The target is a YbgC/FadM family acyl-CoA thioesterase from Eubacteriales: MSNELSEKDFKEAISHNILTGESIKPYIRQAMYYETDQMAIIHHSNYIRWFEESRIDFLEQIGLGYDTLEAKGILIPVLGVTCEYKSSVKFNEKVLILPKIIIFNGIKLTIQYKVLDADSLSLKASGESGHCFVNKDFKPINMKKNYREVYDTLYSWVN

The starting design is a 92-residue minibinder: DASLVRARLPARVTSDARWTVESLSPAKPVVRFGPAPDRARFVIPREERREDVAHFFRVTVTDGDESAELYLIVLPPPGQDLVIEVRARLRQ

Here is the predicted structure of the unmutated complex.
Amino acid sequence: MSNELSEKDFKEAISHNILTGESIKPYIRQAMYYETDQMAIIHHSNYIRWFEESRIDFLEQIGLGYDTLEAKGILIPVLGVTCEYKSSVKFNEKVLILPKIIIFNGIKLTIQYKVLDADSLSLKASGESGHCFVNKDFKPINMKKNYREVYDTLYSWVN
Amino acid sequence: DASLVRARLPARVTSDARWTVESLSPAKPVVRFGPAPDRARFVIPREERREDVAHFFRVTVTDGDESAELYLIVLPPPGQDLVIEVRARLRQ
């Protein structure tokens, strides 16, 4: 951070207005000791948990947090997740996680994730998650017809 | 052959607004501003990008005594120029 980016500028950006596109802040977290494996790097499975954290954070920023959606009767189960690993992350390193909606058609939602080292901004990992929309009986729902405001919001964030 | 990123800076500006872009990472953008005072547009040529490294910018708009900033972190796709457009709202 301080060697490649001004420490003051980065702290200011984190505290106020780091935006990735349309005024969405990246998700920032520190890699934890319990997330490491025997090789002293972050175990590959934890990146999928990090994707989830960033997805929840993103949806909250756009007013569609999971609690809001569930109160409306909308569940968003995960259909699949992929992750490609570029370089390792170690205990106490900070990462930025950048989620982006790349597909939304009212039936399926695909989110892309980029995991960056917070100091160098180098790419550490990338991946995707796929989702669908179901009611509390786990039956498909028509988002465009029955949840128009949610549909329009999600569609406006496709990038 | 270009990728476009659009962002909004939450400020209201007049026709007197002036924009600056500062790279806070090693990339050196080619800065271009359109004729409209409500936006800044700049380019990172594909030749000046480092593979798998995001770019960090501070975009500032100044209008008289007032100013506002927006920070951007973008990871451009490989093999394409990256065009960034930042917009503010025109003051009535």
């Amino acid at each position: 951070m301080s060697n490649e980016l001004s420490e003051k500028d980065f702290k200011e950006a984190i505290s106020h207005n780091i935006l990735t596109g349309e005024s969405i802040k990246p998700y920032i977290r520190q890699a934890m000791y319990y997330e490491t494996d025997q090789m002293a790097i972050i175990h590959h499975s934890n990146y999928i948990r990090w994707f989830e954290e960033s997805r929840i954070d993103f949806l909250e920023q756009i007013g569609l947090g999971y609690d809001t959606l569930e109160a409306k009767g909308i569940l968003i189960p995960v259909l699949g997740v992929t992750c490609e690993y570029k370089s390792s992350v170690k205990f106490n390193e900070k990462v930025l996680i950048l989620p982006k909606i790349i597909i939304f058609n009212g039936i399926k939602l695909t989110i892309q994730y980029k995991v960056l080292d917070a100091d160098s901004l180098s790419l550490k990992a990338s991946g995707e998650s796929g989702h669908c929309f179901v009611n509390k009986d786990f039956k498909p729902i028509n988002m465009k017809k029955n949840y128009r405001e949610v549909y329009d919001t999600l569609y406006s964030w496709v990038n | 052959d270009a990728s476009l990123v659009r962002a909004r800076l939450p400020a209201r500006v007049t026709s007197d607004a002036r924009w600056t872009v500062e790279s806070l990472s090693p990339a050196k953008p080619v800065v271009r501003f359109g004729p409209a005072p409500d936006r800044a547009r700049f380019v990172i040529p594909r030749e000046e990008r480092r593979e798998d490294v995001a770019h960090f910018f501070r975009v500032t708009v100044t209008d008289g005594d007032e100013s506002a900033e927006l920070y951007l972190i973008v990871l451009p796709p490989p093999g394409q120029d990256l065009v960034i457009e930042v917009r503010a709202r025109l003051r009535q």

At the outset, a binder loop carrying D52 and A54 forms backbone hydrogen bonds with target L123 and L121. Binder F56 sits against target L5, F10, A13 and L121, while the binder's fifth strand, including L70 to I73, runs beside target N17, I18 and L19.

All structures and binding outcomes here are computed, not measured. Each candidate builds on the best design so far, and residues belong to the binder unless labelled as the target's.

## Candidate 1: P10D/I73L

Loop residue P10 has no lasting contact with the target, and I73 rests on target I18. The pair is predicted to outperform the starting design and is carried forward.

The binder shifts, and L73 meets target P26 and L121 while its backbone hydrogen-bonds to target I14. D10 stays uninvolved, so leucine's fit against this nonpolar surface is the likelier cause.

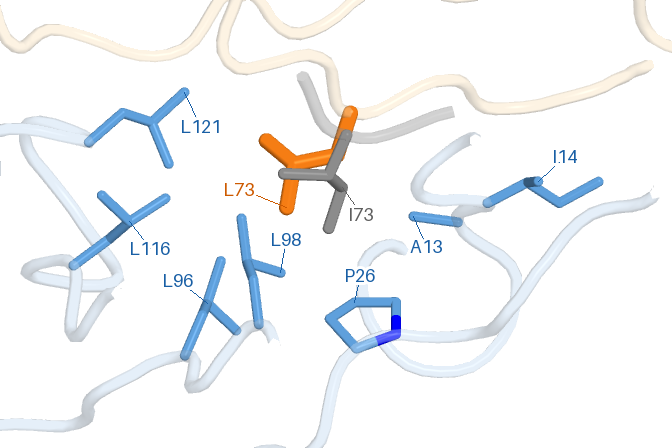
I73L near target P26 and L121, with the old side chain gray, the new one orange and target residues blue. In every panel, a dashed line is a polar contact in that particular model; the text goes by what most predictions agree on, which may be fewer bonds.

## Candidate 2: L4F/F56Y

L4, in the first strand, makes no regular contact, whereas F56, in the fourth, touches target L5, D9, F10, A13 and L121. Relative to the best design so far, L4F/F56Y is expected to bind worse.

The binder moves, F4 finds no partner, and Y56 retains only target F10. The added hydroxyl may suit this largely hydrophobic patch poorly.

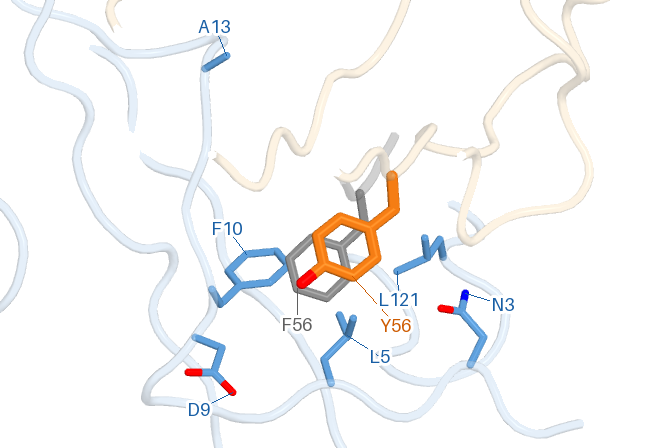
F56Y beside target L5, F10, A13 and L121.

## Candidate 3: A54K/L70F

A54 shares a backbone hydrogen bond with target L121, and L70 leans on target I14. In sum, A54K/L70F is a large predicted setback.

No reliable arrangement of the complex emerges. Both side chains grow, so crowding is plausible, but neither can be singled out.

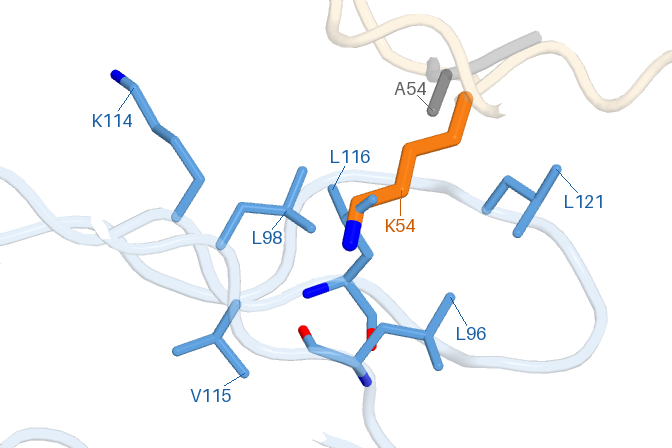
A54K laid onto the earlier design's pose, near target K114, L116 and L121.

## Candidate 4: D52P/A54G

D52 forms a salt bridge with target K86 and both touches and hydrogen-bonds to target L123, while A54 bonds to target L121. Compared with the best design so far, D52P/A54G produces about equivalent modelled binding and is not adopted.

G54 preserves the backbone bond, which needs no side chain. P52 still touches target L123 but, lacking a charge and an amide hydrogen, loses the salt bridge and hydrogen bond. The contacts do not explain why this costs so little.

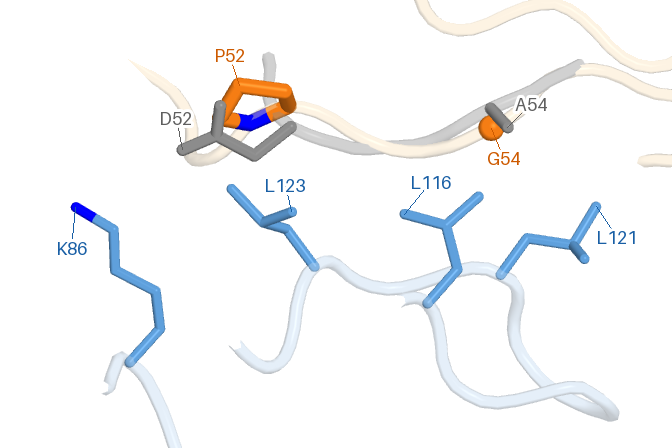
D52P/A54G with target K86, L116, L121 and L123.

## Candidate 5: L9I/Y71F

Loop residue L9 has no steady partner. Y71 lies against target D9, E12 and A13, with a backbone bond to target I14. Were the binder to take on L9I/Y71F, the predicted result would be improved binding, so both are kept.

I9 remains uninvolved, and F71 keeps only target A13. Shedding a hydroxyl near acidic residues might ease burial of the ring, though the contacts show no clear gain.

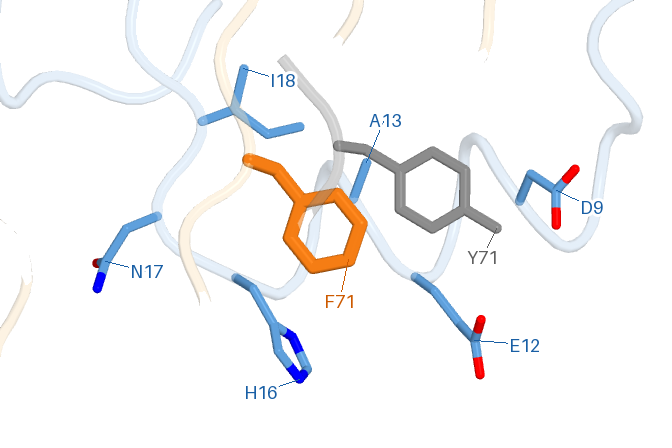
Y71F beside target D9, E12 and A13.

## Candidate 6: F71L/L75I

F71 touches target A13, and loop residue L75 meets target K114. After F71L/L75I, the binder is predicted to hold the target far more loosely than the best design so far does.

Its placement becomes uncertain. Position 71 may need a broad ring, or position 75 may not tolerate branching close to the backbone.

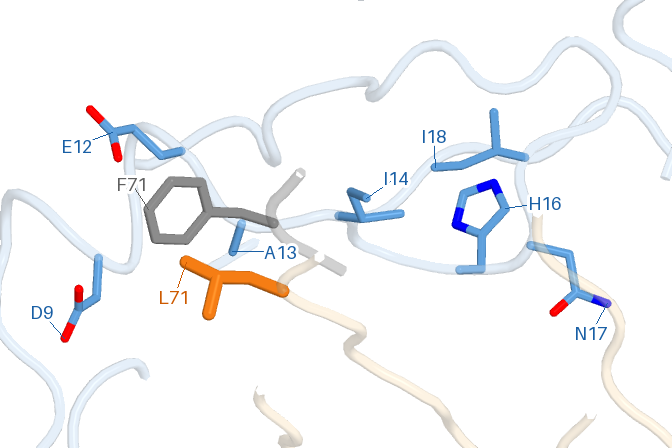
F71L near target E12, A13 and I14.

## Candidate 7: V5L/A54W

V5, in the first strand, now lacks a stable contact, and A54 bonds to the backbone of target L121. The pair is predicted to underperform the best design so far by a wide margin.

There is no dependable complex to inspect. Since glycine is tolerated at 54 while the lysine and tryptophan candidates fare badly, space there is probably limited.

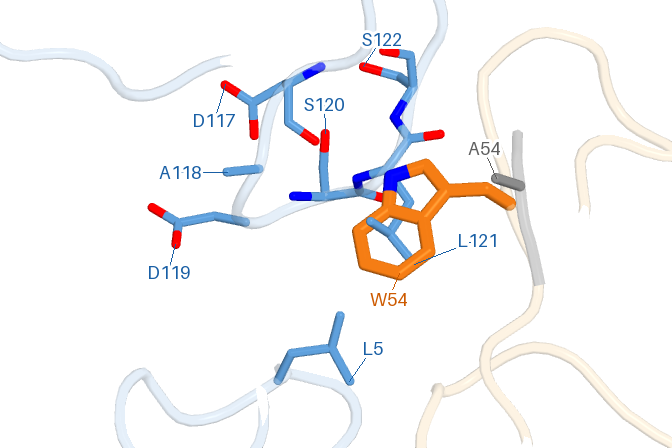
A54W laid onto the earlier design's pose, near target L5, S120 and L121.

## Candidate 8: F56N/E69G

F56 nestles against target L5, F10 and A13, while E69, in the fifth strand, has no regular partner. Relative to the best design so far, F56N/E69G is expected to bind far worse.

The binder shifts, neither new residue holds a contact, and F71 leaves target A13. Asparagine probably gives up useful hydrophobic packing, and glycine may also loosen the strand.

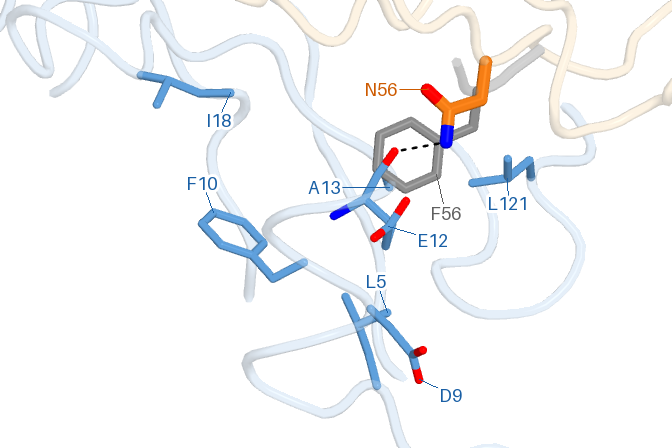
F56N with target L5, F10 and A13.

## Candidate 9: A7L/L73I

A7, in the first strand, is no longer engaged, and L73 rests on target P26 and L121. The computed verdict on A7L/L73I is a large setback.

The binder cannot be placed with confidence. This restores the original isoleucine and, like the first candidate, suggests that leucine's shape is preferred at 73, although A7L could contribute.

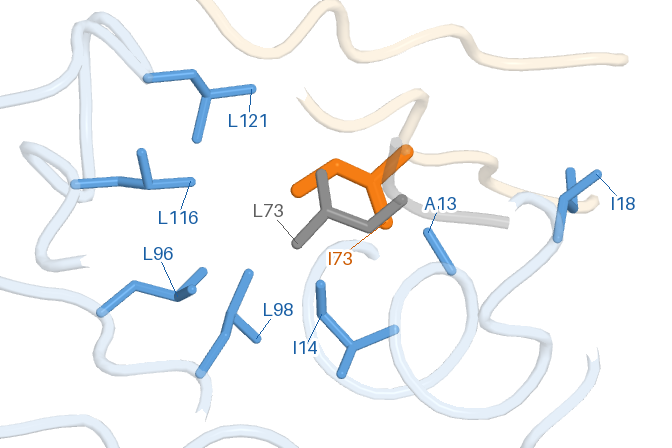
L73I among target L96, L98 and L121.

## Candidate 10: R50E/F56L

Loop residue R50 has no persistent contact, and F56 touches target L5, F10 and A13. Compared with the best design so far, R50E/F56L produces tighter predicted binding and is carried forward.

The binder resettles with L56 on target A13, A54 on target L116 and F71 on target E12, although E69 approaches the like charge of target E12. A smaller, still hydrophobic residue at 56 may let the loop sit closer. E50 has no steady partner, but its charge could also matter.

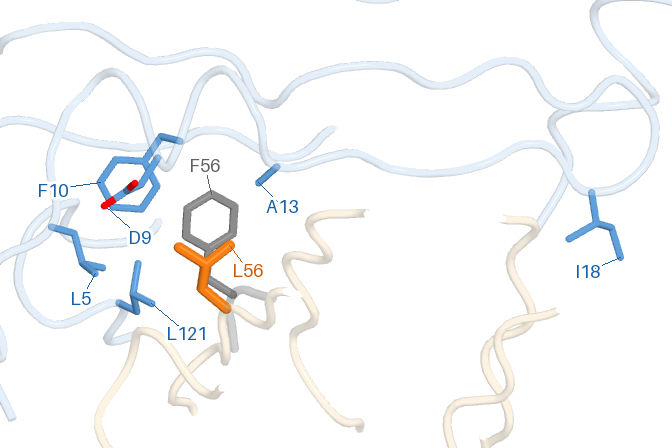
F56L beside target L5, F10 and A13.

## Candidate 11: V53S/F71H

Loop residue V53 only grazes target S120, L121 and S122. F71 lies on target E12 and A13, with a backbone bond to target I14. Were the binder to take on V53S/F71H, the expected result would be a large loss of binding.

No trustworthy binding mode appears. Histidine is smaller and more polar than phenylalanine, which fits a preference for a large nonpolar ring at 71, but serine may also unsettle the loop.

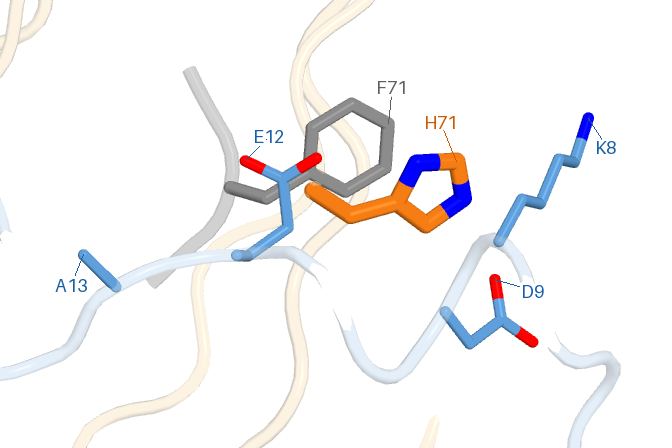
F71H near target D9, E12 and A13.

## Candidate 12: L70G/L75E

L70 contacts target I14, and L75 contacts target K114. After L70G/L75E, the modelled binder holds on far more loosely than the best design so far.

Glutamate might seem a natural partner for lysine, but the complex is too uncertain to show any pairing. Leucine may serve better against the lysine's hydrocarbon stem, and glycine at 70 may cost both packing and strand stability.

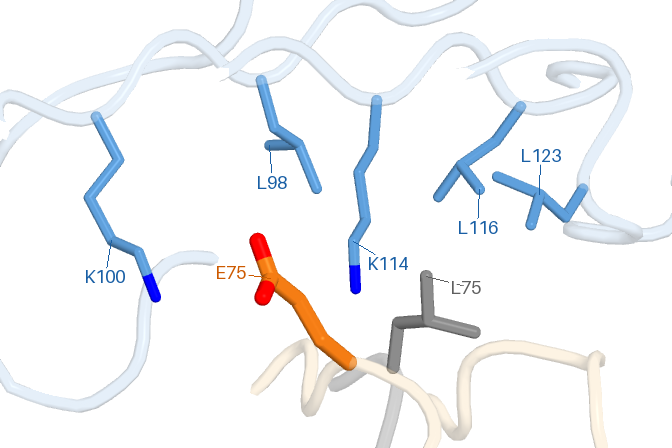
L75E with target K100, K114 and L116.

## Candidate 13: R6V/V53Q

R6, in the first strand, lies against target I18, and V53 brushes target S120, L121 and S122. The pair is predicted to greatly underperform the best design so far.

Q53 gains hydrogen bonds to the backbone of target S120 and L121, but the binder shifts and V6 merely skims target H16. The new bonds may not repay the lost packing and the cost of stripping water from polar groups.

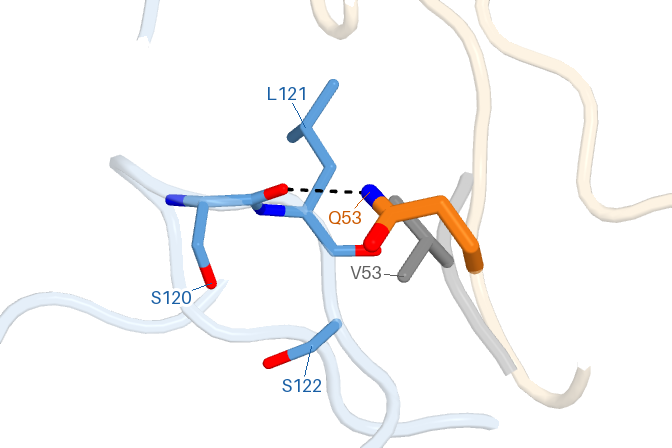
V53Q beside target S120, L121 and S122.

## Candidate 14: L72M/L73F

L72 touches target I14, and L73 fits among target P26, L98 and L121. Relative to the best design so far, L72M/L73F is expected to bind much worse.

F73 trades target L98 for target L96, and as the binder moves, positions 70 and 72 both lose target I14. The bulkier ring may displace the strand, though M72 could share responsibility.

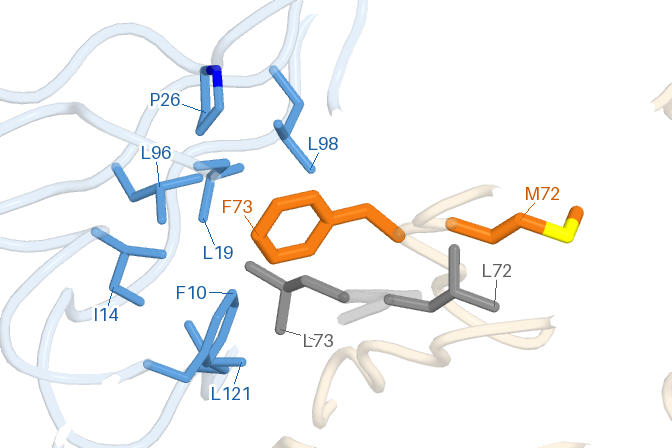
L72M/L73F with target I14, P26, L96, L98 and L121.

## Candidate 15: R91E

R91, in a loop near the binder's C-terminus, makes no lasting contact. R91E amounts to a predicted improvement and is kept.

The binder shifts, yet E91 has no steady partner either. The contacts do not explain the gain, although the change in overall charge could play a part.

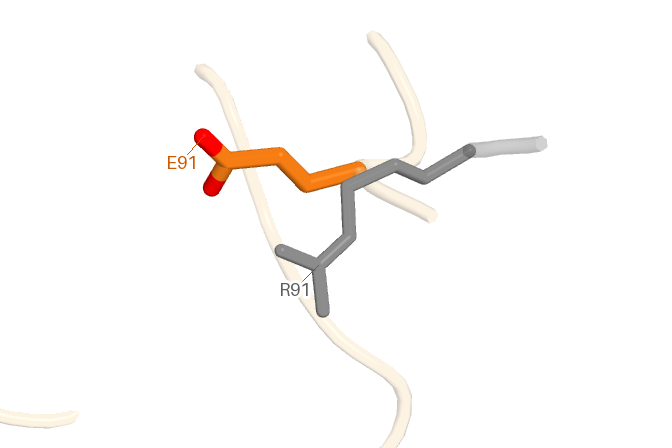
R91E, with no target residue close enough to be drawn.

## Candidate 16: V5T

V5 has no regular contact with the target. Compared with the best design so far, V5T produces looser computed binding.

T5 gains a contact with target H16, so an added contact need not help. Threonine resembles valine in shape, which suggests that its polarity is the drawback.

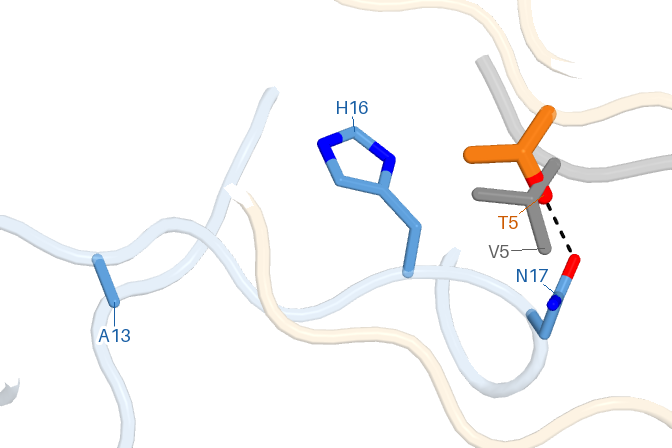
V5T near target A13, H16 and N17.

## Candidate 17: R6Y/R8N

Neither of these first-strand arginines now engages the target consistently. Were the binder to take on R6Y/R8N, the predicted result would be a severe loss of binding.

Y6 only brushes target H16 and G21, and N8 grazes target G21. Such faint contacts leave the loss unexplained.

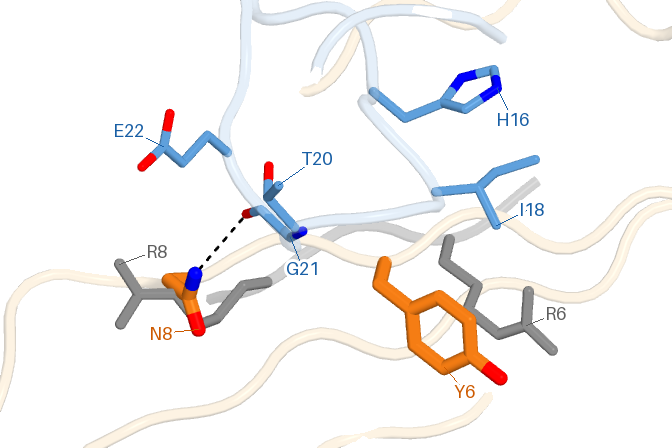
R6Y/R8N beside target H16, I18 and G21.

## Candidate 18: L73M

L73 sits among target P26, L98 and L121. After L73M, the binder is predicted to grip far more loosely than the best design so far.

In the shifted complex, M73 keeps target L121 but exchanges target P26 and L98 for target I14 and L96. This lone substitution shows that hydrophobicity is not enough in the predictions. Leucine's compact, forked tip probably fits better than a long, flexible chain.

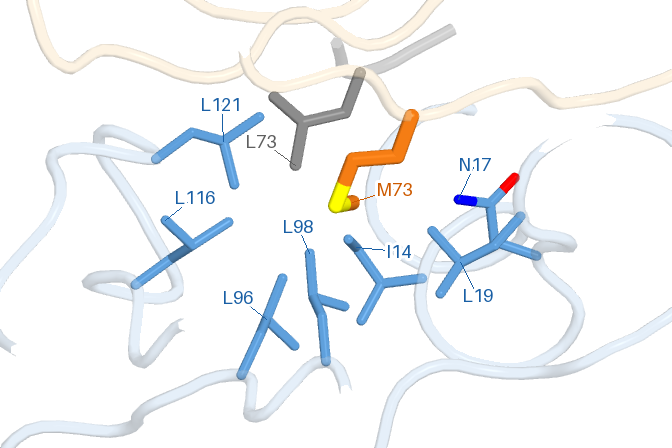
L73M among target I14, L96, L98 and L121.

## The resulting design

The best design overall is candidate 15, which carries L9I/P10D/R50E/F56L/Y71F/I73L/R91E: DASLVRARIDARVTSDARWTVESLSPAKPVVRFGPAPDRARFVIPREEREEDVAHLFRVTVTDGDESAELFLLVLPPPGQDLVIEVRARLEQ

It is predicted to bind far better than the starting design, and its interface is modelled with confidence.

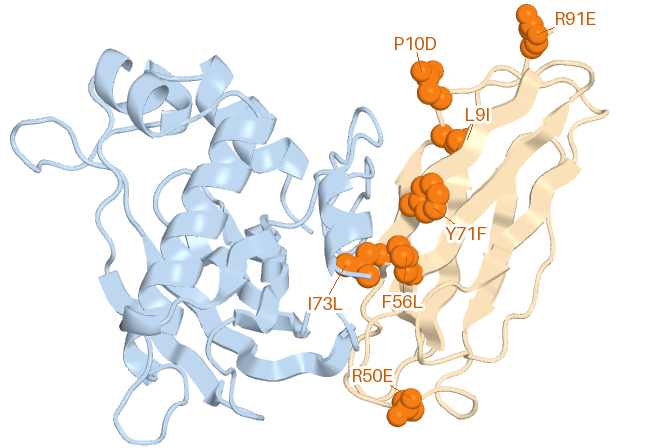
The final complex, with the target pale blue, the binder pale orange and side chains that differ from the start as orange spheres.

## What this target wants

The predictions favor a binder that covers the target's leucine-rich surface and pairs a loop with its backbone. D52 hydrogen-bonds to target L123 and forms a salt bridge with target K86, though proline is tolerated there alongside G54. Position 54 appears to need a small residue, with alanine bonding to target L121 and touching target L116.

Leucines supply the other packing: L56 on target F10, L75 on target K114 and L116, and, best supported, L73 among target P26, L98 and L121. Phenylalanine at 71 and glutamate at 91 are also favored, although neither holds a steady contact in the final complex.

The predictions argue directly against methionine at 73 and threonine at 5. With less certainty, because the substitutions come in pairs, they also discourage bulk at 54, polar groups at 53 and 56, smaller residues at 71, isoleucine or phenylalanine at 73, isoleucine or glutamate at 75, and glycine in the fifth strand.